# Engineering an antibody Fv against an archaeal KTSC domain protein

Target, a KTSC domain-containing protein from an archaeon: MAKVKMVSVESSNIEAVGYDEQKEELFIEFKNKGENTTYKYRGVPSKKYDSMVKADSVGRFFHKHIRGLYTFKKLRNE

Starting Fv: VH: EVQLVESGGGLVQPGGSLRLSCAASGFTYDFFEAHWVRQAPGKGLEWVAYILTDEDLIYYADSVKGRFTISADTSKNTAYLQMNSLRAEDTAVYYCARDFEPDEDDDGYKSYWGQGTLVTVSS VL: DIQMTQSPSSLSASVGDRVTITCRASQSINNPVAWYQQKPGKAPKLLIYSFSNLASGVPSRFSGSRSGTDFTLTISSLQPEDFATYYCQQYGLFTGLTFGQGTKVEIK

Predicted starting complex, target first:
Amino acid sequence: MAKVKMVSVESSNIEAVGYDEQKEELFIEFKNKGENTTYKYRGVPSKKYDSMVKADSVGRFFHKHIRGLYTFKKLRNE
Amino acid sequence: EVQLVESGGGLVQPGGSLRLSCAASGFTYDFFEAHWVRQAPGKGLEWVAYILTDEDLIYYADSVKGRFTISADTSKNTAYLQMNSLRAEDTAVYYCARDFEPDEDDDGYKSYWGQGTLVTVSS
Amino acid sequence: DIQMTQSPSSLSASVGDRVTITCRASQSINNPVAWYQQKPGKAPKLLIYSFSNLASGVPSRFSGSRSGTDFTLTISSLQPEDFATYYCQQYGLFTGLTFGQGTKVEIK
Repeated sequence: MAKVKMVSVESSNIEAVGYDEQKEELFIEFKNKGENTTYKYRGVPSKKYDSMVKADSVGRFFHKHIRGLYTFKKLRNE
Repeated sequence: EVQLVESGGGLVQPGGSLRLSCAASGFTYDFFEAHWVRQAPGKGLEWVAYILTDEDLIYYADSVKGRFTISADTSKNTAYLQMNSLRAEDTAVYYCARDFEPDEDDDGYKSYWGQGTLVTVSS
Repeated sequence: DIQMTQSPSSLSASVGDRVTITCRASQSINNPVAWYQQKPGKAPKLLIYSFSNLASGVPSRFSGSRSGTDFTLTISSLQPEDFATYYCQQYGLFTGLTFGQGTKVEIK
């Protein structure tokens, strides 16, 4: 069951990103050895997501503008 | 569990050089990220340098620019701090640290710090 | 560079007291602020990130807030294990990272 549309990105660390505009939630699927892990970041304005997907490096954007700024939840499949 | 271990501290004369290492374990990423933070005896924390290998991000505090060089070997999961032209004011415990790491058991961030390695710059 | 000035530099309080530590930035910042606890002989521990969010495993008696260039760490009911030195930190990578000078909390 799909929750939000995930967009594949070119990054050594990040597989895909997605955004729920109604809830202001950013989804980031991280590459892991074995099974990838998806995190949901709360309270992320849509403008921030728009900037992220336009960035030269989505991974760099994550570390500079998302990591350590928003609360999050680690998601399990389903 | 994530673990950081510093090494390479010791006594060195002013003007000398020393190389610190920060070996990391328990991370599952294909990149390396670390800070160096120092604390002079009886003093507060001072950020020194930062590296993120995958995005080619390197930053230094003004107090060490031109004298210190941070680097990393991702295949060894180890960061290095090359300290040249050492001065008495560089005497401190040097920590390596990794901030904002998702906790594997919780929905929050943790910071991971090593035990610190003492650098003493004295004649 | 942004300087972070903490007040007070030290304080003495009893178990159960409400303790407030203030950190002031030298200029208005868009960079986030964190709070760290350091016990004697130990490495620092992250308490608060992005002004007011609790780090993993941090008790709810700790809270953070922001008003303009003033940032506040509050301990609602001081416990014996809260004897430590507390540091604020701004951590915007574009402008470097800066710690405050620390606030030592002594428990009677």

The site takes in a helical stretch of the target (G59 to H65), the following loop (R67 to T71), strand residues such as Y39 and F72, and loops around N13 and N32. Residues marked VH or VL are the binder's, and the rest are the target's. Numbering is sequential along each chain rather than an antibody scheme.

All structures and binding outcomes here are predictions, with no experiments behind them. Each mutant is built on and compared with the reference, the best design so far, which is initially the starting Fv.

## The rim and the center of the site

The first mutant is VH E55L with VL S50W. VH E55 hydrogen-bonds to S57 and lies against G59 and R60, while VL S50 touches L69 and hydrogen-bonds to its backbone. What follows for predicted binding is severe impairment. The mutant cannot be placed reliably on the target. Leucine cannot make the glutamate's hydrogen bond and tryptophan may crowd L69, so either could be responsible.

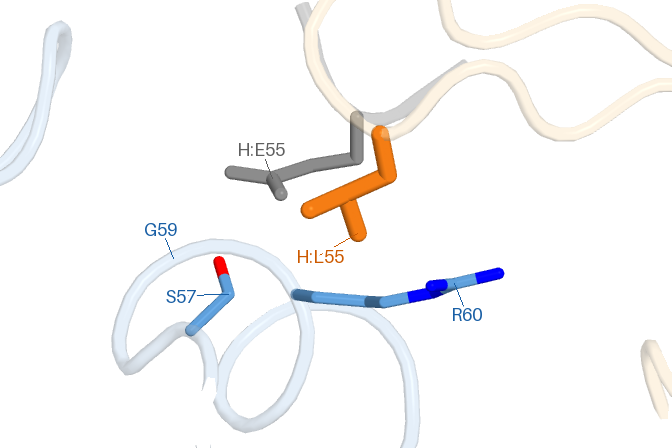
VH E55L overlaid on the earlier pose near S57, G59 and R60, with the old side chain gray, the new one orange and target residues blue. In every panel, a dashed line is a polar contact in that particular model; only those that persist from model to model count as bonds in the text.

Next is VH Y29H with VL F94N, where the tyrosine grazes N32 and the phenylalanine rests against K64. Computationally, this mutant binds comparably to the reference, which stays. VH H29 finds no consistent partner and VL N94 only brushes K64, suggesting that neither original contact contributes much.

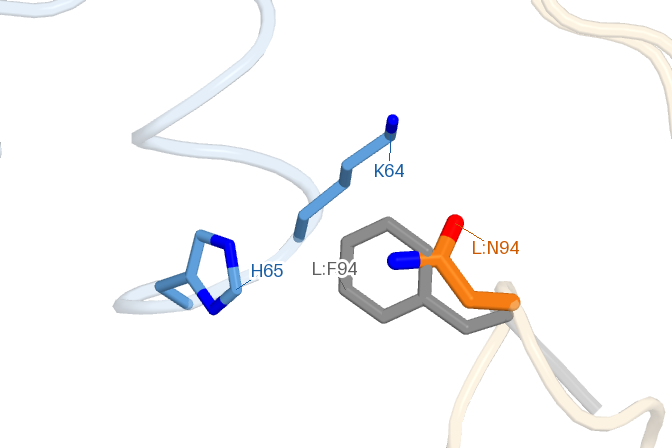
VL F94N beside target K64 and H65.

In VH D30N/F100M, the aspartate being replaced just reaches K33. The phenylalanine lies against R67 and G68 and hydrogen-bonds to R67 through its backbone. This mutant is predicted to engage the target more tightly and becomes the reference. VH N30 skims S12, K31 and K33, and VH M100 keeps the backbone bond and the G68 contact, although VL Y49 eases away from G68. Flexible methionine may fit the loop more comfortably, but the contacts offer no clear explanation and neither substitution is tested alone.

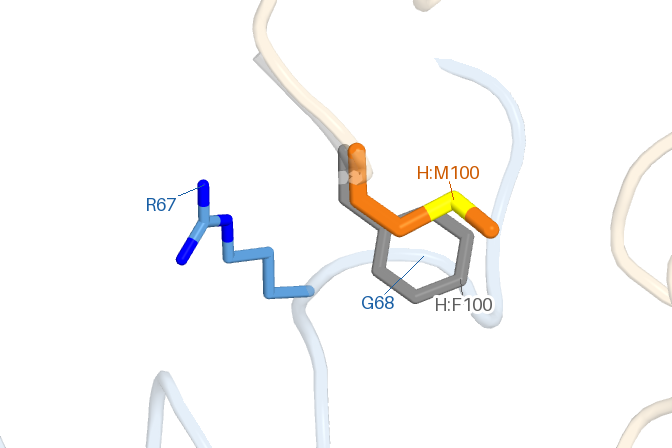
VH F100M with target R67 and G68.

## The patch around N13 and H63

VH F31P/D106I replaces a ring that contacts N13 and H63, plus an aspartate with no regular partner. In the model, it seems to bind less strongly than the reference. VH P31 reaches N13 but not H63, VH I106 stays unengaged, and VH Y29 picks up F30. Losing H63 is a plausible cost, though either substitution could also disturb its own loop.

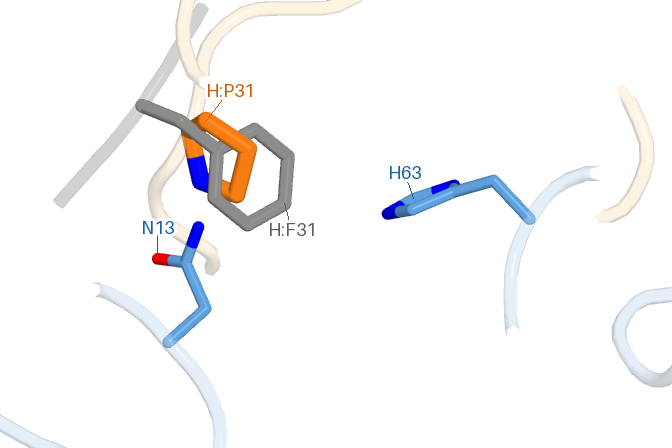
VH F31P with target N13 and H63.

VH L52H changes a leucine that also sits against H63. It underperforms the reference in predicted binding. The histidine only grazes N13, and VH F31 loses H63 too. VH Y50 now hydrogen-bonds to H63 and VH D54 contacts N13, but these apparently cannot replace the nonpolar cover over H63.

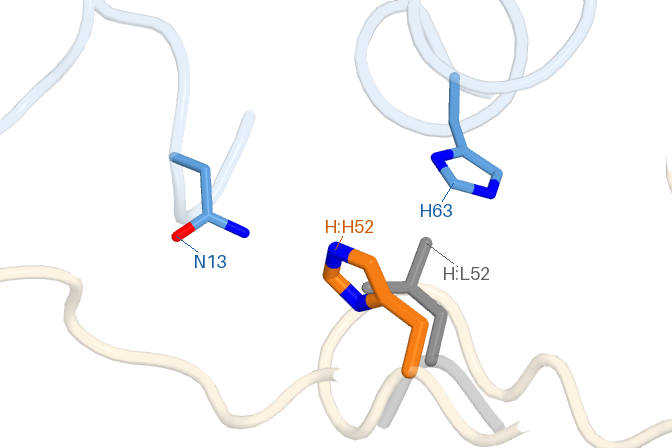
VH L52H with target N13 and H63.

## CDR-H3 beside F72

VH G108S adds a side chain where glycine lightly touches F72. Given this substitution, the Fv is expected to bind better, so S108 joins N30 and M100 in the reference. The serine also just grazes F72, while elsewhere VL L93 gains contact with K64. With so little changing locally, one possibility is that replacing glycine steadies CDR-H3.

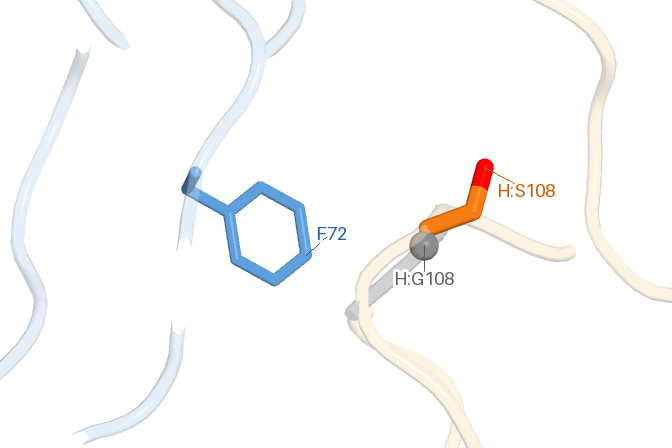
VH G108S next to target F72.

VH Y59I/S108Q alters residues with only glancing contacts, to K64 and F72 respectively. The computed result is no net effect on binding, and the reference stands. VH I59 drops out of contact, VH Q108 still skims F72, and VH L57 loses R60. This fits the idea that position 108 benefits from not being glycine, rather than from anything specific to serine.

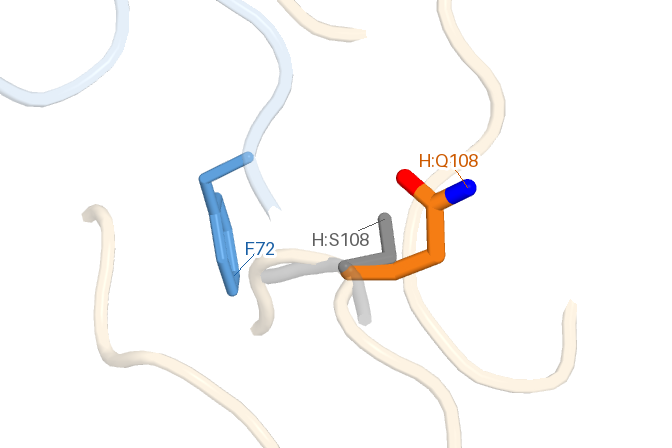
VH S108Q next to target F72.

## Around the G68 loop

VL Y91D replaces a tyrosine that lies against G68 and hydrogen-bonds to its backbone. Computationally, it binds far less favorably than the reference, and no dependable pose emerges. Glycine leaves its backbone exposed for a ring to approach, and a short, charged aspartate probably can neither cover nor reach it.

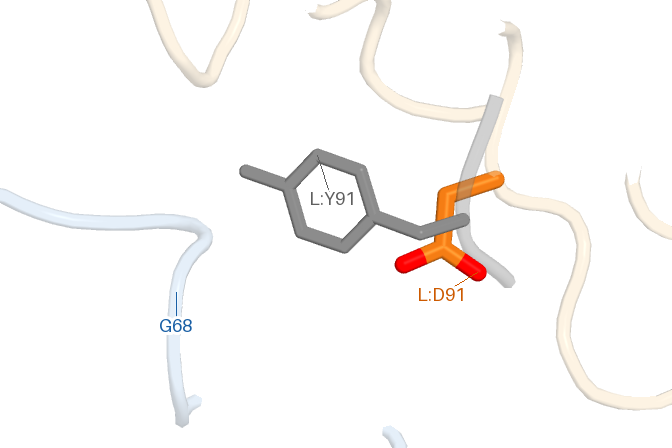
VL Y91D with target G68.

In VH P102L/Y109W, the original proline contacts Y39 and F72, and the tyrosine contacts G68 and F72 while hydrogen-bonding to the G68 backbone. The mutant is modelled as engaging the target much less tightly. VH L102 keeps the proline's partners. VH W109 touches Y41, R67, G68 and F72, with its hydrogen bond going to the Y70 backbone instead. A broader footprint need not be a better fit: the lost G68 bond or the lost rigidity of proline may outweigh it.

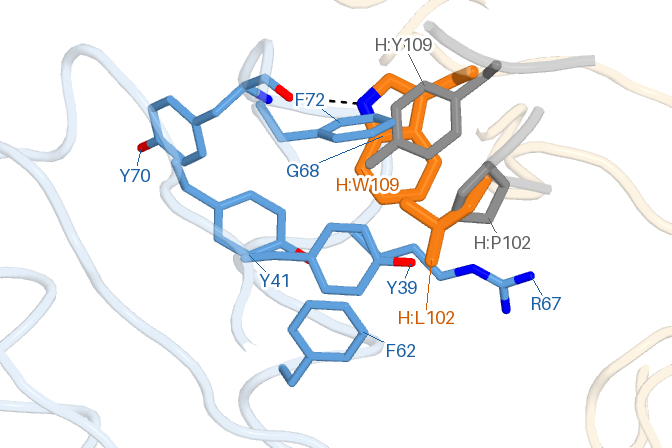
VH P102L/Y109W among target Y39, Y41, F62, R67, G68, Y70 and F72.

VL Y91R puts a long, positive side chain in place of the ring on G68. By prediction, it seems to bind far less strongly. The arginine makes no lasting contact, VH M100 loses G68, and VL F94 loses a contact with H65 that the reference has. The tyrosine may therefore help seat its neighbors.

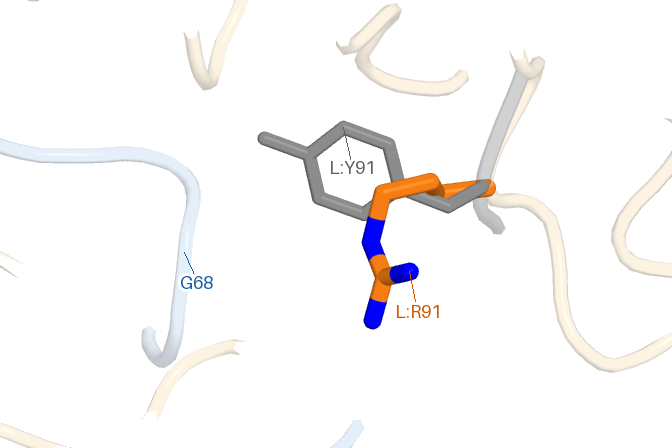
VL Y91R with target G68.

VH M100W enlarges the methionine, which in this reference contacts R67 and G68 and makes a backbone hydrogen bond to R67. Its computed binding falls far short of the reference. Tryptophan keeps those interactions, but the salt bridge from VH E101 to R67 disappears, as do the packing of VL Y91 on G68 and of VL F94 on H65. The indole probably takes up room its neighbors need.

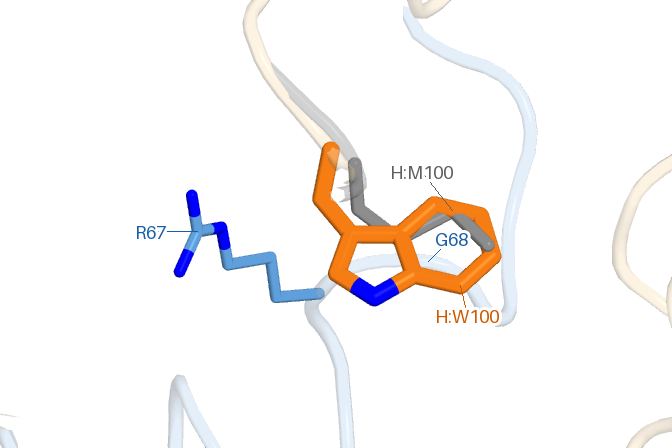
VH M100W with target R67 and G68.

VL Y91Q swaps the tyrosine bonded to G68 for a neutral amide. With it, the Fv is expected to bind much worse, and the model settles on no trustworthy pose. Unwanted charge thus cannot be the whole story at this position, and the ring's shape and reach likely matter.

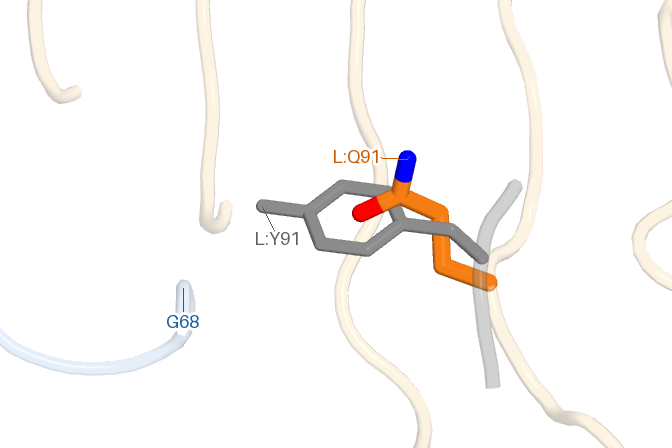
VL Y91Q with target G68.

VL Y49H/L93W changes a framework tyrosine that brushes G68, Y70 and T71, and a leucine lying against H63 and K64. The predicted consequence is a large loss of binding. Yet VL H49 hydrogen-bonds to the G68 backbone, VL W93 retains both partners, and VH Y109 gains a bond to the Y70 backbone. The contacts do not explain this result.

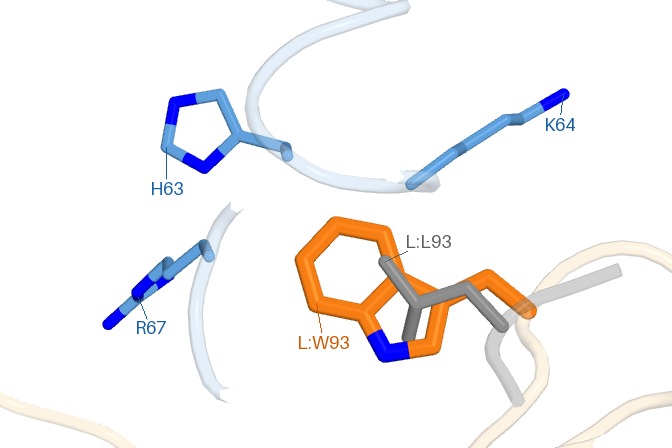
VL L93W with target H63, K64 and R67.

VL S50Y/Y91N replaces residues that hydrogen-bond to the backbones of L69 and G68, respectively. Computationally, the mutant compares very unfavorably with the reference. VL Y50 touches L69 without the bond, and VL N91 makes no stable contact. The VH E101 salt bridge also goes, along with VL contacts to K64 and H65. Given the other results at VL 91, losing that tyrosine could be enough, so the effect of S50Y remains unclear.

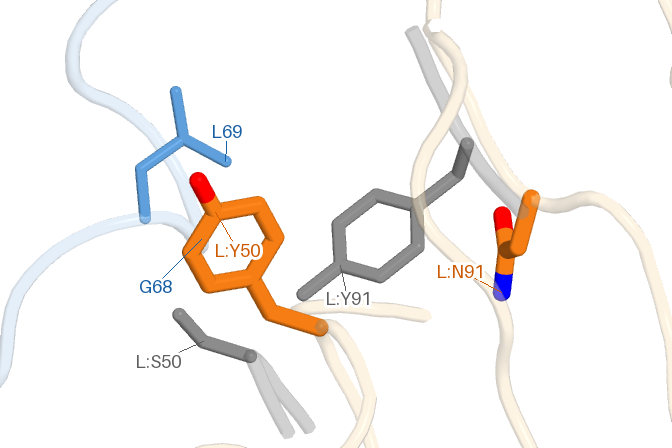
VL S50Y/Y91N with target G68 and L69.

## CDR-H1 and its combinations

VH F31Y with VL Y91R alters the ring on N13 and H63 together with the ring on G68. This mutant is predicted to hold the target less tightly than the reference. VH Y31 keeps both partners, but VL R91 is again unengaged, and VL L93 and F94 lose K64 and H65. The drop is milder than with Y91R alone, so F31Y may compensate somewhat, though the contacts do not show how.

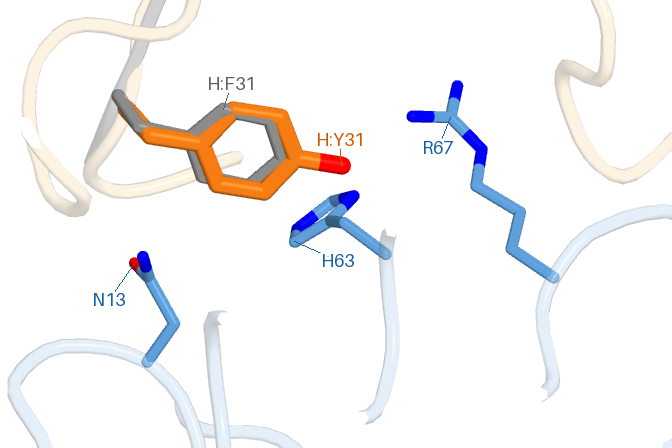
VH F31Y with target N13, H63 and R67.

VH F31N/Y109L removes the ring on N13 and H63 and the ring on G68 and F72. In the model, it appears to bind more weakly. VH N31 stays on N13, adding a hydrogen bond through its own backbone, but misses H63. VH L109 keeps only F72. The lost H63 and G68 interactions could each contribute.

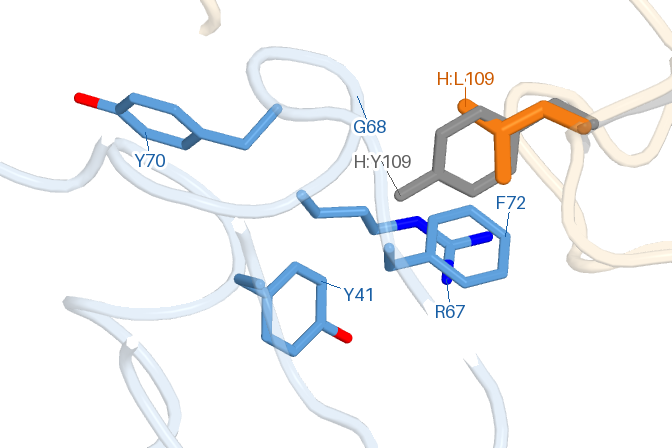
VH Y109L with target Y41, R67, G68, Y70 and F72.

VH Y29R/E33D changes a tyrosine that now has no consistent partner and a glutamate salt-bridged to R67. It is predicted to outbind the reference and takes its place. VH R29 lies against F30 and hydrogen-bonds to Y39, while the shorter VH D33 preserves the salt bridge. VH N30 now contacts K31 and N32 and bonds to the K31 backbone, though VL L93 loses K64. The gain plausibly comes from CDR-H1 settling closer to the target, but the two substitutions cannot be separated.

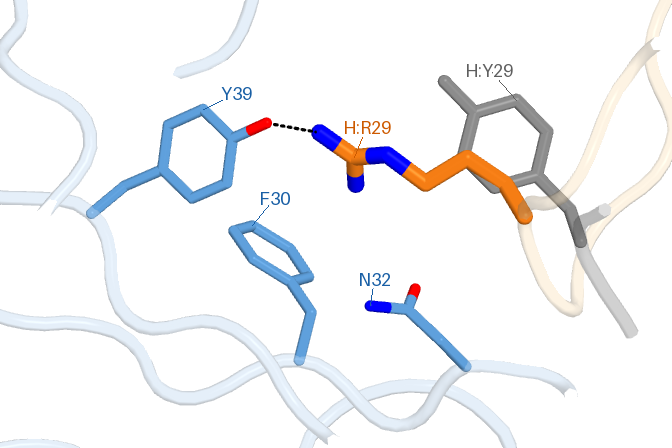
VH Y29R with target F30, N32 and Y39.

## The resulting Fv and what the target favors

The best design carries VH Y29R/D30N/E33D/F100M/G108S with VL unchanged. It has a confidently modelled interface and is predicted to bind far better than the starting Fv.

Its sequence: VH: EVQLVESGGGLVQPGGSLRLSCAASGFTRNFFDAHWVRQAPGKGLEWVAYILTDEDLIYYADSVKGRFTISADTSKNTAYLQMNSLRAEDTAVYYCARDMEPDEDDDSYKSYWGQGTLVTVSS VL: DIQMTQSPSSLSASVGDRVTITCRASQSINNPVAWYQQKPGKAPKLLIYSFSNLASGVPSRFSGSRSGTDFTLTISSLQPEDFATYYCQQYGLFTGLTFGQGTKVEIK

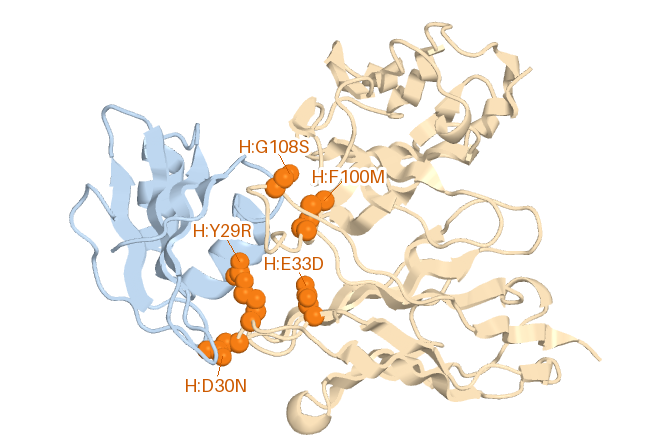
The whole final complex, with the target pale blue, the binder pale orange and side chains that differ from the start as orange spheres.

The predictions favor building around the target's R67 to L69 loop. The clearest requirement is tyrosine at VL 91, bonded to the G68 backbone, since aspartate, arginine and glutamine each cost heavily on their own. Acidic side chains at VH 33 and 101 pair with R67, and VH 100 suits methionine far better than tryptophan. VH Y109, VH P102, VH E55 and VL S50 look worth keeping, though they are only tested in double mutants.

At H63, the models prefer leucine at VH 52 and probably an aromatic ring at VH 31. The gains come at the edges with a small polar residue replacing glycine at VH 108 and, in paired substitutions, with asparagine at VH 30 and an arginine at VH 29 that reaches F30 and Y39. VH 59 and VL 94 appear tolerant.

Avoid crowding the central loop, giving up hydrogen bonds to its backbone, or uncovering H63. Be wary, too, of new contacts that come at the expense of their neighbors' interactions.